Student: The target is a Ner winged helix-turn-helix DNA-binding domain-containing protein, or possibly one domain of it: MMNGKEVISADWHRIDIVAALHKRGMTMRGLSEDAGLKPDTLKNALARSYPKGERIIAGALNVDPASIWPSRYMRKAS

The starting binder is a nanobody, numbered sequentially along its chain: EVQLVESGGGVVQPGGSLRLSCAASGFTSNDKVMYWYRQAAGIERELIASILKSGYTDYVDSVKGRFTISRDNSENTMYLQMNSLRAEDTGLYYCAAIDIENLLTRREIYWGQGTLVTVSS

Predicted complex (target, then binder):
């Protein structure tokens, strides 16, 4: 039974990232263009490992990339 | 104090439709990410649809074009319209929510109890 609350330690969902950017007045497309990339390039970081894009997104949110995608950065720490 | 209550589950034939509801209470703000997850027997719970207060939505590929997530104007209720249902859609459907202020901090998610959807002939 899963009623109640839980602290999430898994990777953020793509909508969580979009929500956090929107709260700060940013968009994925705008951030991509500001970084000198095509408007749709940065969103590739939402789907797969893309360290440059991950650093751009995490920097915009003022967190480490490992905070957003633990599975991409902490797999070897088993 | 925070509660999410799902309703609208039931038994339906393949190709049929159902509309699920999730009533949220106890949140201090309307600015939350809301989600539908589902869990079939023997499988881990899977995110299927999500929505922001702004109306921005996201879906997994297996439900795109068949399911539609929405929120009402009060932002206290979220819906999932499920069309063209298949046997593989059978499972327990959960509403979930996180306050957007908690995305960068505690990431505390709240869960409902679930509503059962059975697709069978």
């Amino acid at each position: 039974m899963m009623n109640g609350k839980e602290v999430i330690s898994a990777d953020w969902h793509r909508i969580d990232i979009v929500a956090a950017l929107h709260k700060r007045g940013m968009t994925m497309r705008g951030l991509s263009e500001d970084a000198g990339l095509k408007p749709d390039t940065l969103k590739n970081a939402l789907a797969r490992s893309y360290p440059k894009g991950e650093r751009i997104i995490a920097g915009a949110l003022n967190v480490d990339p490992a905070s957003i995608w633990p599975s991409r950065y902490m797999r070897k720490a088993s | 104090e925070v509660q999410l209550v799902e309703s609208g589950g039931g038994v339906v034939q393949p190709g049929g439709s159902l509309r699920l509801s999730c009533a949220a209470s106890g949140f201090t703000s309307n600015d939350k990410v809301m989600y539908w997850y589902r869990q079939a027997a023997g499988i881990e719970r899977e995110l299927i649809a999500s929505i922001l207060k702004s109306g921005y939505t996201d879906y997994v590929d297996s439900v795109k074009g068949r399911f539609t997530i929405s929120r009402d104007n009060s932002e206290n209720t979220m819906y999932l319209q499920m069309n063209s249902l298949r046997a593989e859609d059978t499972g327990l459907y959960y509403c979930a929510a996180i306050d957007i202020e908690n995305l960068l901090t505690r990431r505390e998610i709240y869960w409902g109890q679930g509503t059962l959807v059975t697709v069978s002939s």

Where do they meet?

Tutor: All structures and outcomes here are computed rather than measured, and may not reflect real binding. The binder's CDR3 runs alongside the target's N-terminal strand, pairing backbones between target G4 and I8, and covers target W12. CDR2 and CDR3 also meet the target helix from R14 to R24, while binder Y35, Y37 and L47 sit by target H13.

Student: The first trial makes S50V, E108K and I109L in the binder. S50 touches target I15, E108 rests on target K5, and I109 contacts target E6 and I8, bonding to the E6 backbone. Is this bad news for binding?

Tutor: Yes, it is predicted to be very bad news, so the starting design remains the current lead. No reliable pose emerges. A lysine beside target K5 may be repelled, but that change is not isolated.

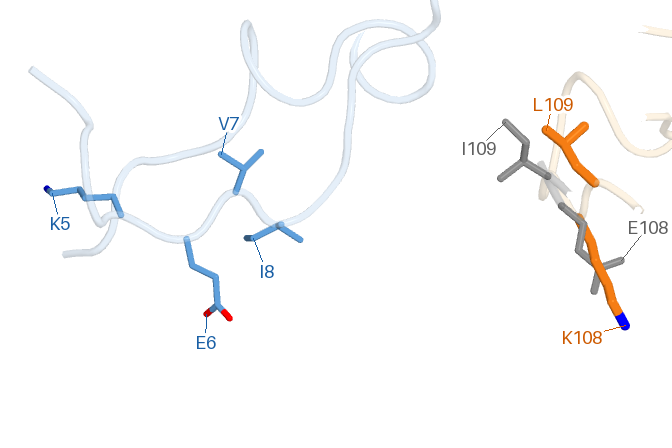
Binder I109L and E108K near target K5 to I8, with old side chains gray, new ones orange and target residues blue. Dashes in these pictures mark polar contacts in a single prediction; the text counts only contacts that most of the models share.

Student: S50 lies on target I15, and R106 grazes target V7. R107 contacts target I8 and W12, bonds to the I8 and A10 backbones, and forms a salt bridge with D16. Estimate whether S50F, R106V and R107F improve, impair or maintain binding.

Tutor: They likely impair it greatly, and the binder's placement is uncertain. Phenylalanine cannot make arginine's polar side-chain contacts, which may contribute.

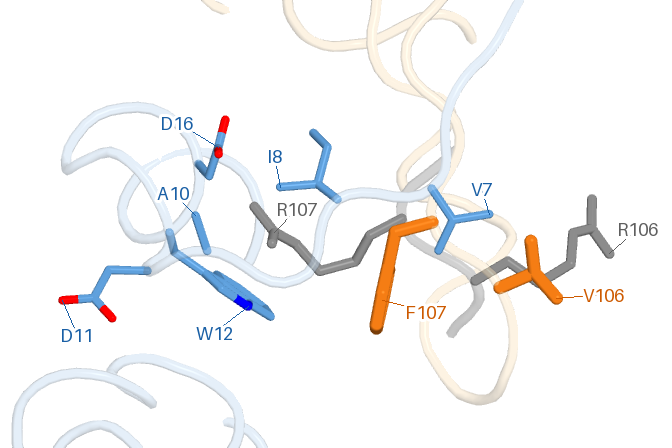
R107F and R106V, overlaid on the earlier pose, near target V7, I8, W12 and D16.

Student: Y35 touches target H13 and hydrogen-bonds to D16, E101 pairs with target K23, and R107 reaches target I8, A10, W12 and D16. Briefly: Y35H, E101D and R107N, and binding?

Tutor: They impair predicted binding, leaving no dependable pose. Each replacement is shorter and may fall short of its partner.

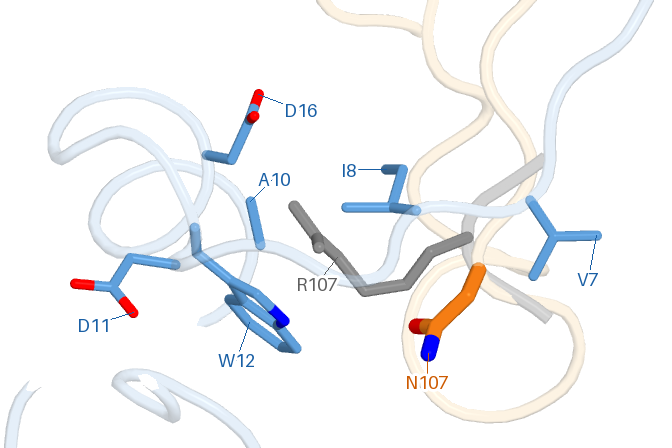
R107N beside target I8, A10, W12 and D16.

Student: Y56 lies against target I15 and V18, D99 has no stable partner, and I100 meets target A19 and K23. Do Y56F, D99S and I100W give better affinity than the current lead has?

Tutor: Yes, better predicted affinity, and all three carry forward. F56 lies on target V18 and H22, W100 adds target A20, and S99 stays free. Binder L47 gains target I15 as S50 and L52 lose it, E108 gains target V7, and Y37 loses its bond to target H13. The rings may cover the helix's nonpolar face better, though neither earns the credit alone.

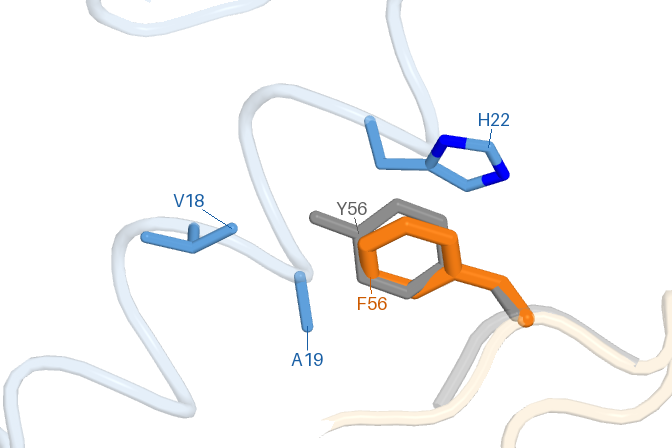
Y56F near target V18, A19 and H22, with the old binder overlaid on the new pose.

Student: Y35 bonds to target D16, E108 touches target K5 and V7, and I109 meets target E6 and I8. Are Y35R, E108D and I109L bad news?

Tutor: Yes, predicted binding is far worse, with no trustworthy pose. Even conservative changes may disturb the strand pairing, or arginine may fit poorly at 35.

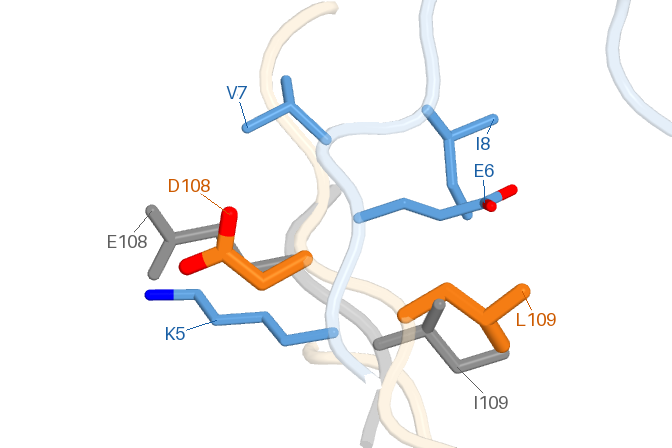
I109L and E108D along target K5 to I8.

Student: I109 sits on target E6 and I8, and Y110 on target K5. Estimate what I109H and Y110L do to binding.

Tutor: They likely impair it severely. The new contacts are uncertain, but a more polar group by target I8 and the loss of a ring along K5 could both loosen the packing.

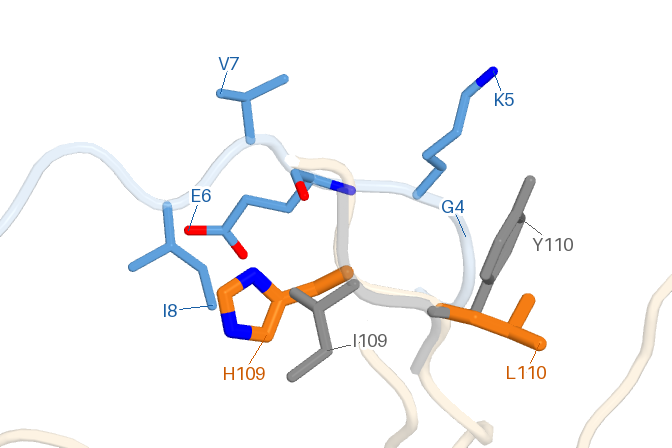
I109H and Y110L, overlaid on the earlier pose, along target G4 to I8.

Student: L52 touches target A19, and F56 covers target V18 and H22. Briefly: L52K with F56S, and binding?

Tutor: Predicted binding falls sharply, and the binder finds no settled position. A charge and a small polar group are probably poor cover for this largely nonpolar patch.

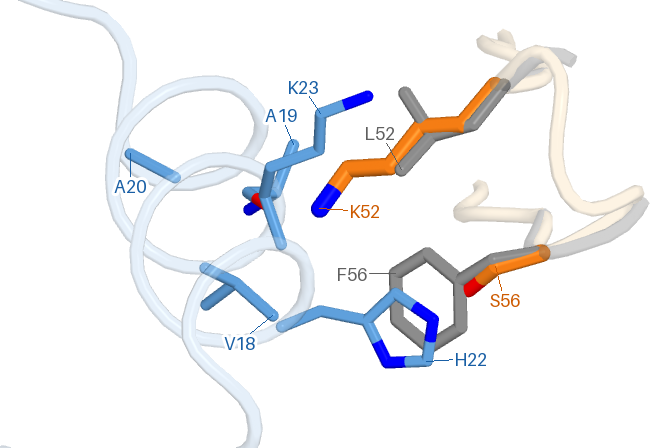
F56S and L52K, overlaid on the earlier pose, near target V18, A19 and H22.

Student: K53 makes no lasting contact, and S54 only brushes target H22. Do K53R and S54D give better affinity than the current lead has?

Tutor: Yes, modelled affinity is better, and both are kept. D54 hydrogen-bonds to target H22, R53 stays unengaged, and binder E108 gains a salt bridge with target K5. A carboxylate readily accepts a hydrogen bond from histidine, making D54 the likelier contributor, though it is not tested alone.

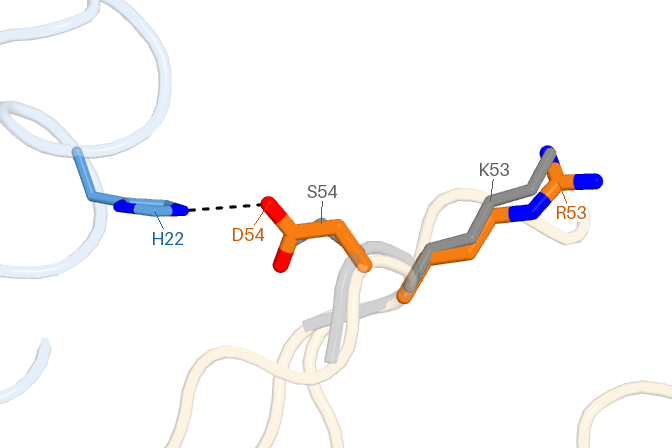
S54D and K53R near target H22.

Student: Neither K32 nor T57 consistently touches the target. Are K32Y and T57A bad news?

Tutor: No, neither good nor bad in the prediction, and they are not kept. The new residues also lack regular partners, which probably explains it.

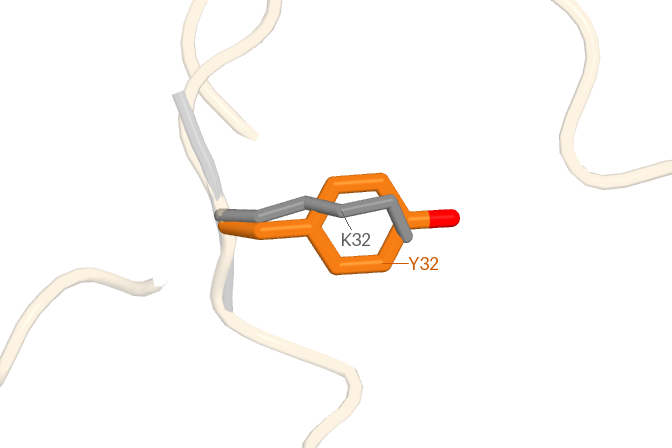
K32Y, with no target residue close enough to draw.

Student: D54 bonds to target H22, F56 covers target V18 and H22, and W100 spans target A19, A20 and K23. Estimate the effect of D54S, F56Y and W100V.

Tutor: They likely impair binding. S54 lets go of target H22, Y56 returns to target I15 and V18, and V100 misses target A20. Binder Y37, S50 and L52 regain their starting contacts, but apparently these cannot make up for the losses along the helix.

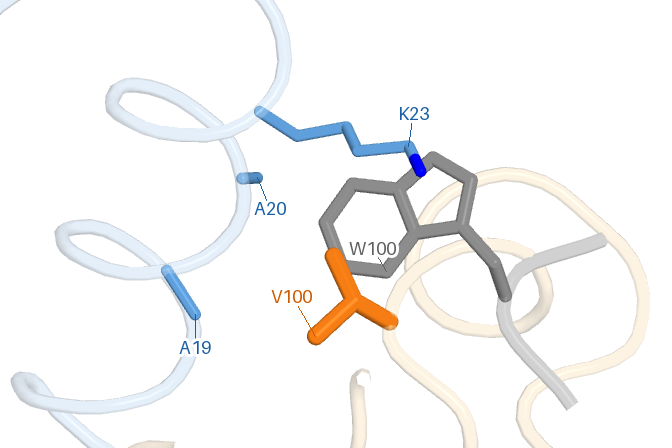
W100V against target A19, A20 and K23.

Student: D58 forms a salt bridge with target R14 and touches I15, L104 rests on target W12, and Y110 on target K5. Briefly: D58P, L104F and Y110M, and binding?

Tutor: A large predicted loss, without a reliable pose. Proline removes the charge facing target R14 and may distort the binder's backbone, although the other changes could matter too.

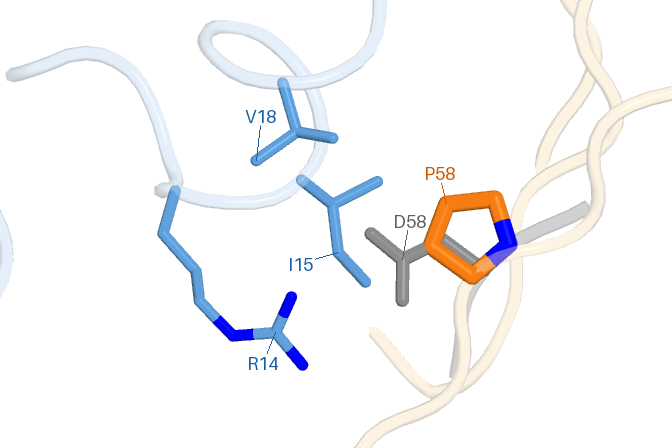
D58P, overlaid on the earlier pose, near target R14, I15 and V18.

Student: Y35 bonds to target D16, the Y59 backbone bonds to target R14, and I109 lies on target E6 and I8. Do Y35R, Y59Q and I109N give better affinity?

Tutor: No, much poorer predicted affinity, and the arrangement is unclear. Asparagine offers target I8 little nonpolar surface, and Y35R again appears in a large loss, so either may contribute.

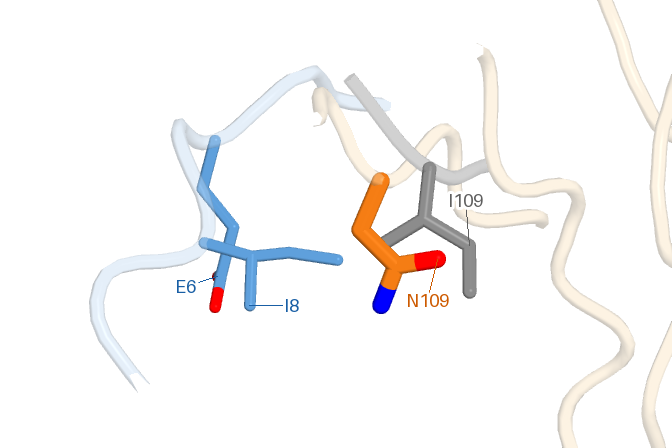
I109N beside target E6 and I8.

Student: F56 meets target V18 and H22, while R107 touches target I8 and W12 and bonds to the I8 and A10 backbones. Are F56Y and R107L bad news?

Tutor: Yes, binding is expected to be far worse, and no pose is convincing. Earlier designs hold a pose with Y56, so suspicion falls more on leucine, whose side chain cannot hydrogen-bond to the target's loop.

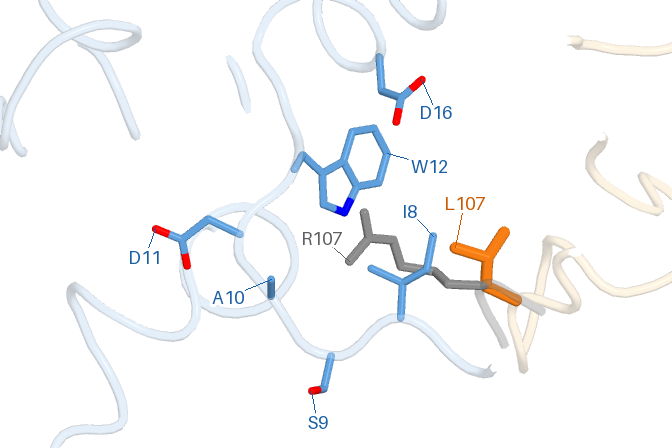
R107L, overlaid on the earlier pose, near target I8, A10 and W12.

Student: K32 and V33 have no regular target partners, while I109 contacts target E6 and I8. Estimate whether K32Y, V33I and I109Y improve, impair or maintain binding.

Tutor: They likely improve it, and this becomes the current lead. Y109 keeps the backbone bond to target E6 and the contact with I8, and adds a hydrogen bond to target D16. Binder L103 gains target W12 and R107 bonds further to the target I8 backbone, while E108 loses its salt bridge and W111 its bond to target E6. Tyrosine plausibly combines nonpolar surface with a reach that leucine, histidine and asparagine lack, though V33I or K32Y may help indirectly.

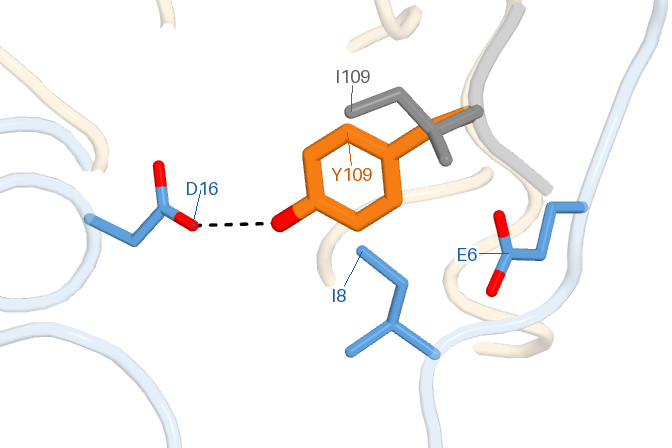
I109Y among target E6, I8 and D16.

Student: R107 holds the target backbone at I8 and A10 and leans on W12, while Y110 touches target K5. Briefly: R107G with Y110D, and binding?

Tutor: They strongly impair predicted binding. G107 makes no lasting contact, whereas D110 still touches target K5. Losing arginine's network seems the main cause, but the lost ring may count too.

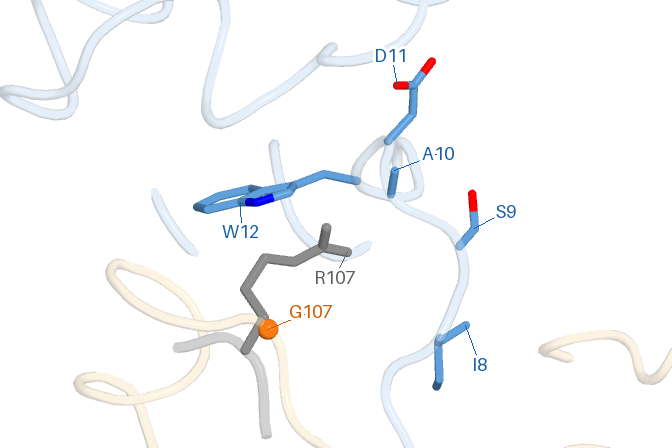
R107G beside target I8 to W12.

Student: Y35 touches and bonds to target D16, and L52 lies on target A19 and H22. Do Y35W and L52P give better affinity than the current lead has?

Tutor: No, far poorer computed affinity, with no dependable placement. Tryptophan is bulkier and lacks the hydroxyl, while proline may bend CDR2.

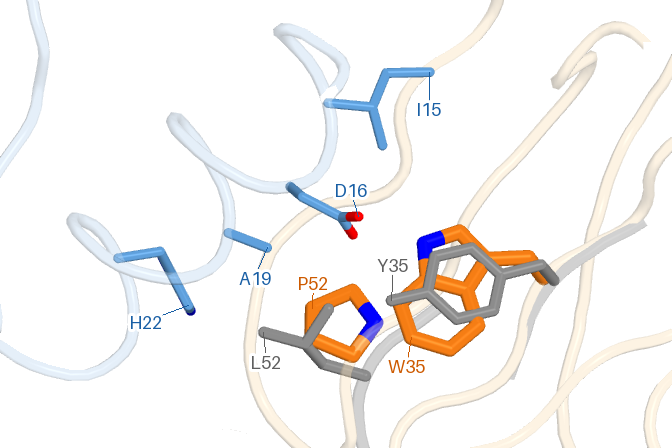
Y35W and L52P, overlaid on the earlier pose, near target I15, D16, A19 and H22.

Student: L52 contacts target A19 and H22, F56 target V18 and H22, and L103 target W12 and D16. Are L52V, F56Y and L103V bad news?

Tutor: Yes, very bad news for predicted binding. V103 keeps its partners, but V52 moves to target I15, which Y56 only skims. Binder Y35, Y37 and S50 resume their starting contacts with target H13 and I15. The likely cost is CDR2 withdrawing from target V18, A19 and H22.

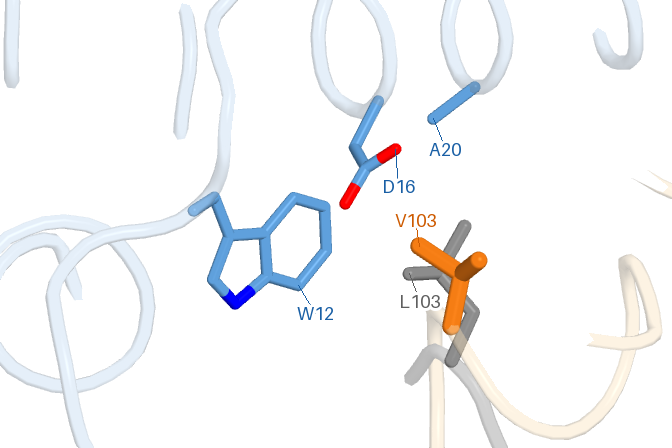
L103V near target W12, D16 and A20.

Student: D31 forms a salt bridge with target K23, the Y59 backbone bonds to target R14, and L104 touches target W12. Estimate the effect of D31W, Y59W and L104W.

Tutor: They likely impair binding greatly. W31 loses the salt bridge, W59 keeps the backbone bond, and W104 touches target W12 and V63. Binder Y32 gains target A19 and K23, but Y35 loses its packing on target D16, as do L47 and D58 on target I15. The added bulk may shift the binder, compounding the lost charge pair.

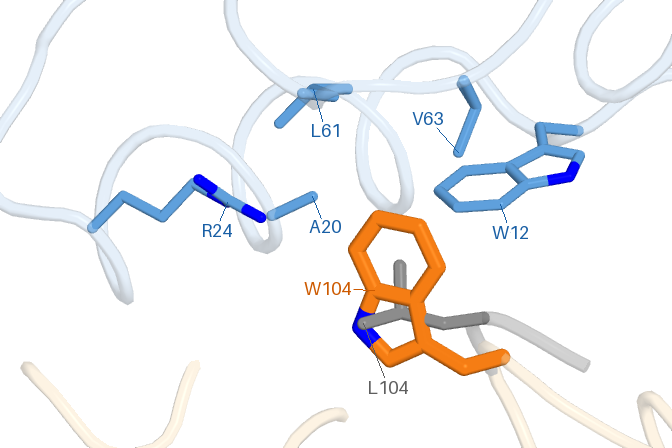
L104W among target W12, A20, R24, L61 and V63.

Student: Which design is best overall?

Tutor: The one carrying Y56F, D99S and I100W, then K53R and S54D, then K32Y, V33I and I109Y. It is predicted to bind far better than the start, with a confidently modelled interface: EVQLVESGGGVVQPGGSLRLSCAASGFTSNDYIMYWYRQAAGIERELIASILRDGFTDYVDSVKGRFTISRDNSENTMYLQMNSLRAEDTGLYYCAAISWENLLTRREYYWGQGTLVTVSS

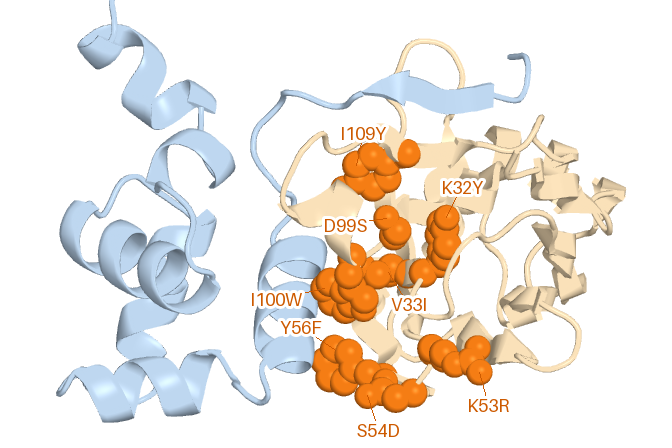
The final complex, with the target pale blue, the binder pale orange and side chains that differ from the start as orange spheres.

Student: What does this target want from a binder?

Tutor: Along the target's strand, the predictions favor backbone pairing through binder positions 107, 109 and 111. They prefer arginine at 107 to bond to the adjoining loop, and tyrosine at 109 to cover target I8 while reaching D16. Binder E108 and Y110 flank target K5, and L103 and L104 cover target W12.

On the helix, they favor hydrophobic binder residues, L52, F56 and W100, over the face from target V18 to K23. Polar partners surround them: binder D58 for target R14, Y35 for D16, D54 for H22 and D31 for K23.

Every trial combines changes, so these preferences are inferences. Still, the predictions argue against replacing binder Y35, R107 or Y110, putting proline at 52 or 58, shrinking the hydrophobic cover or making it polar, and placing a bulky ring at 104.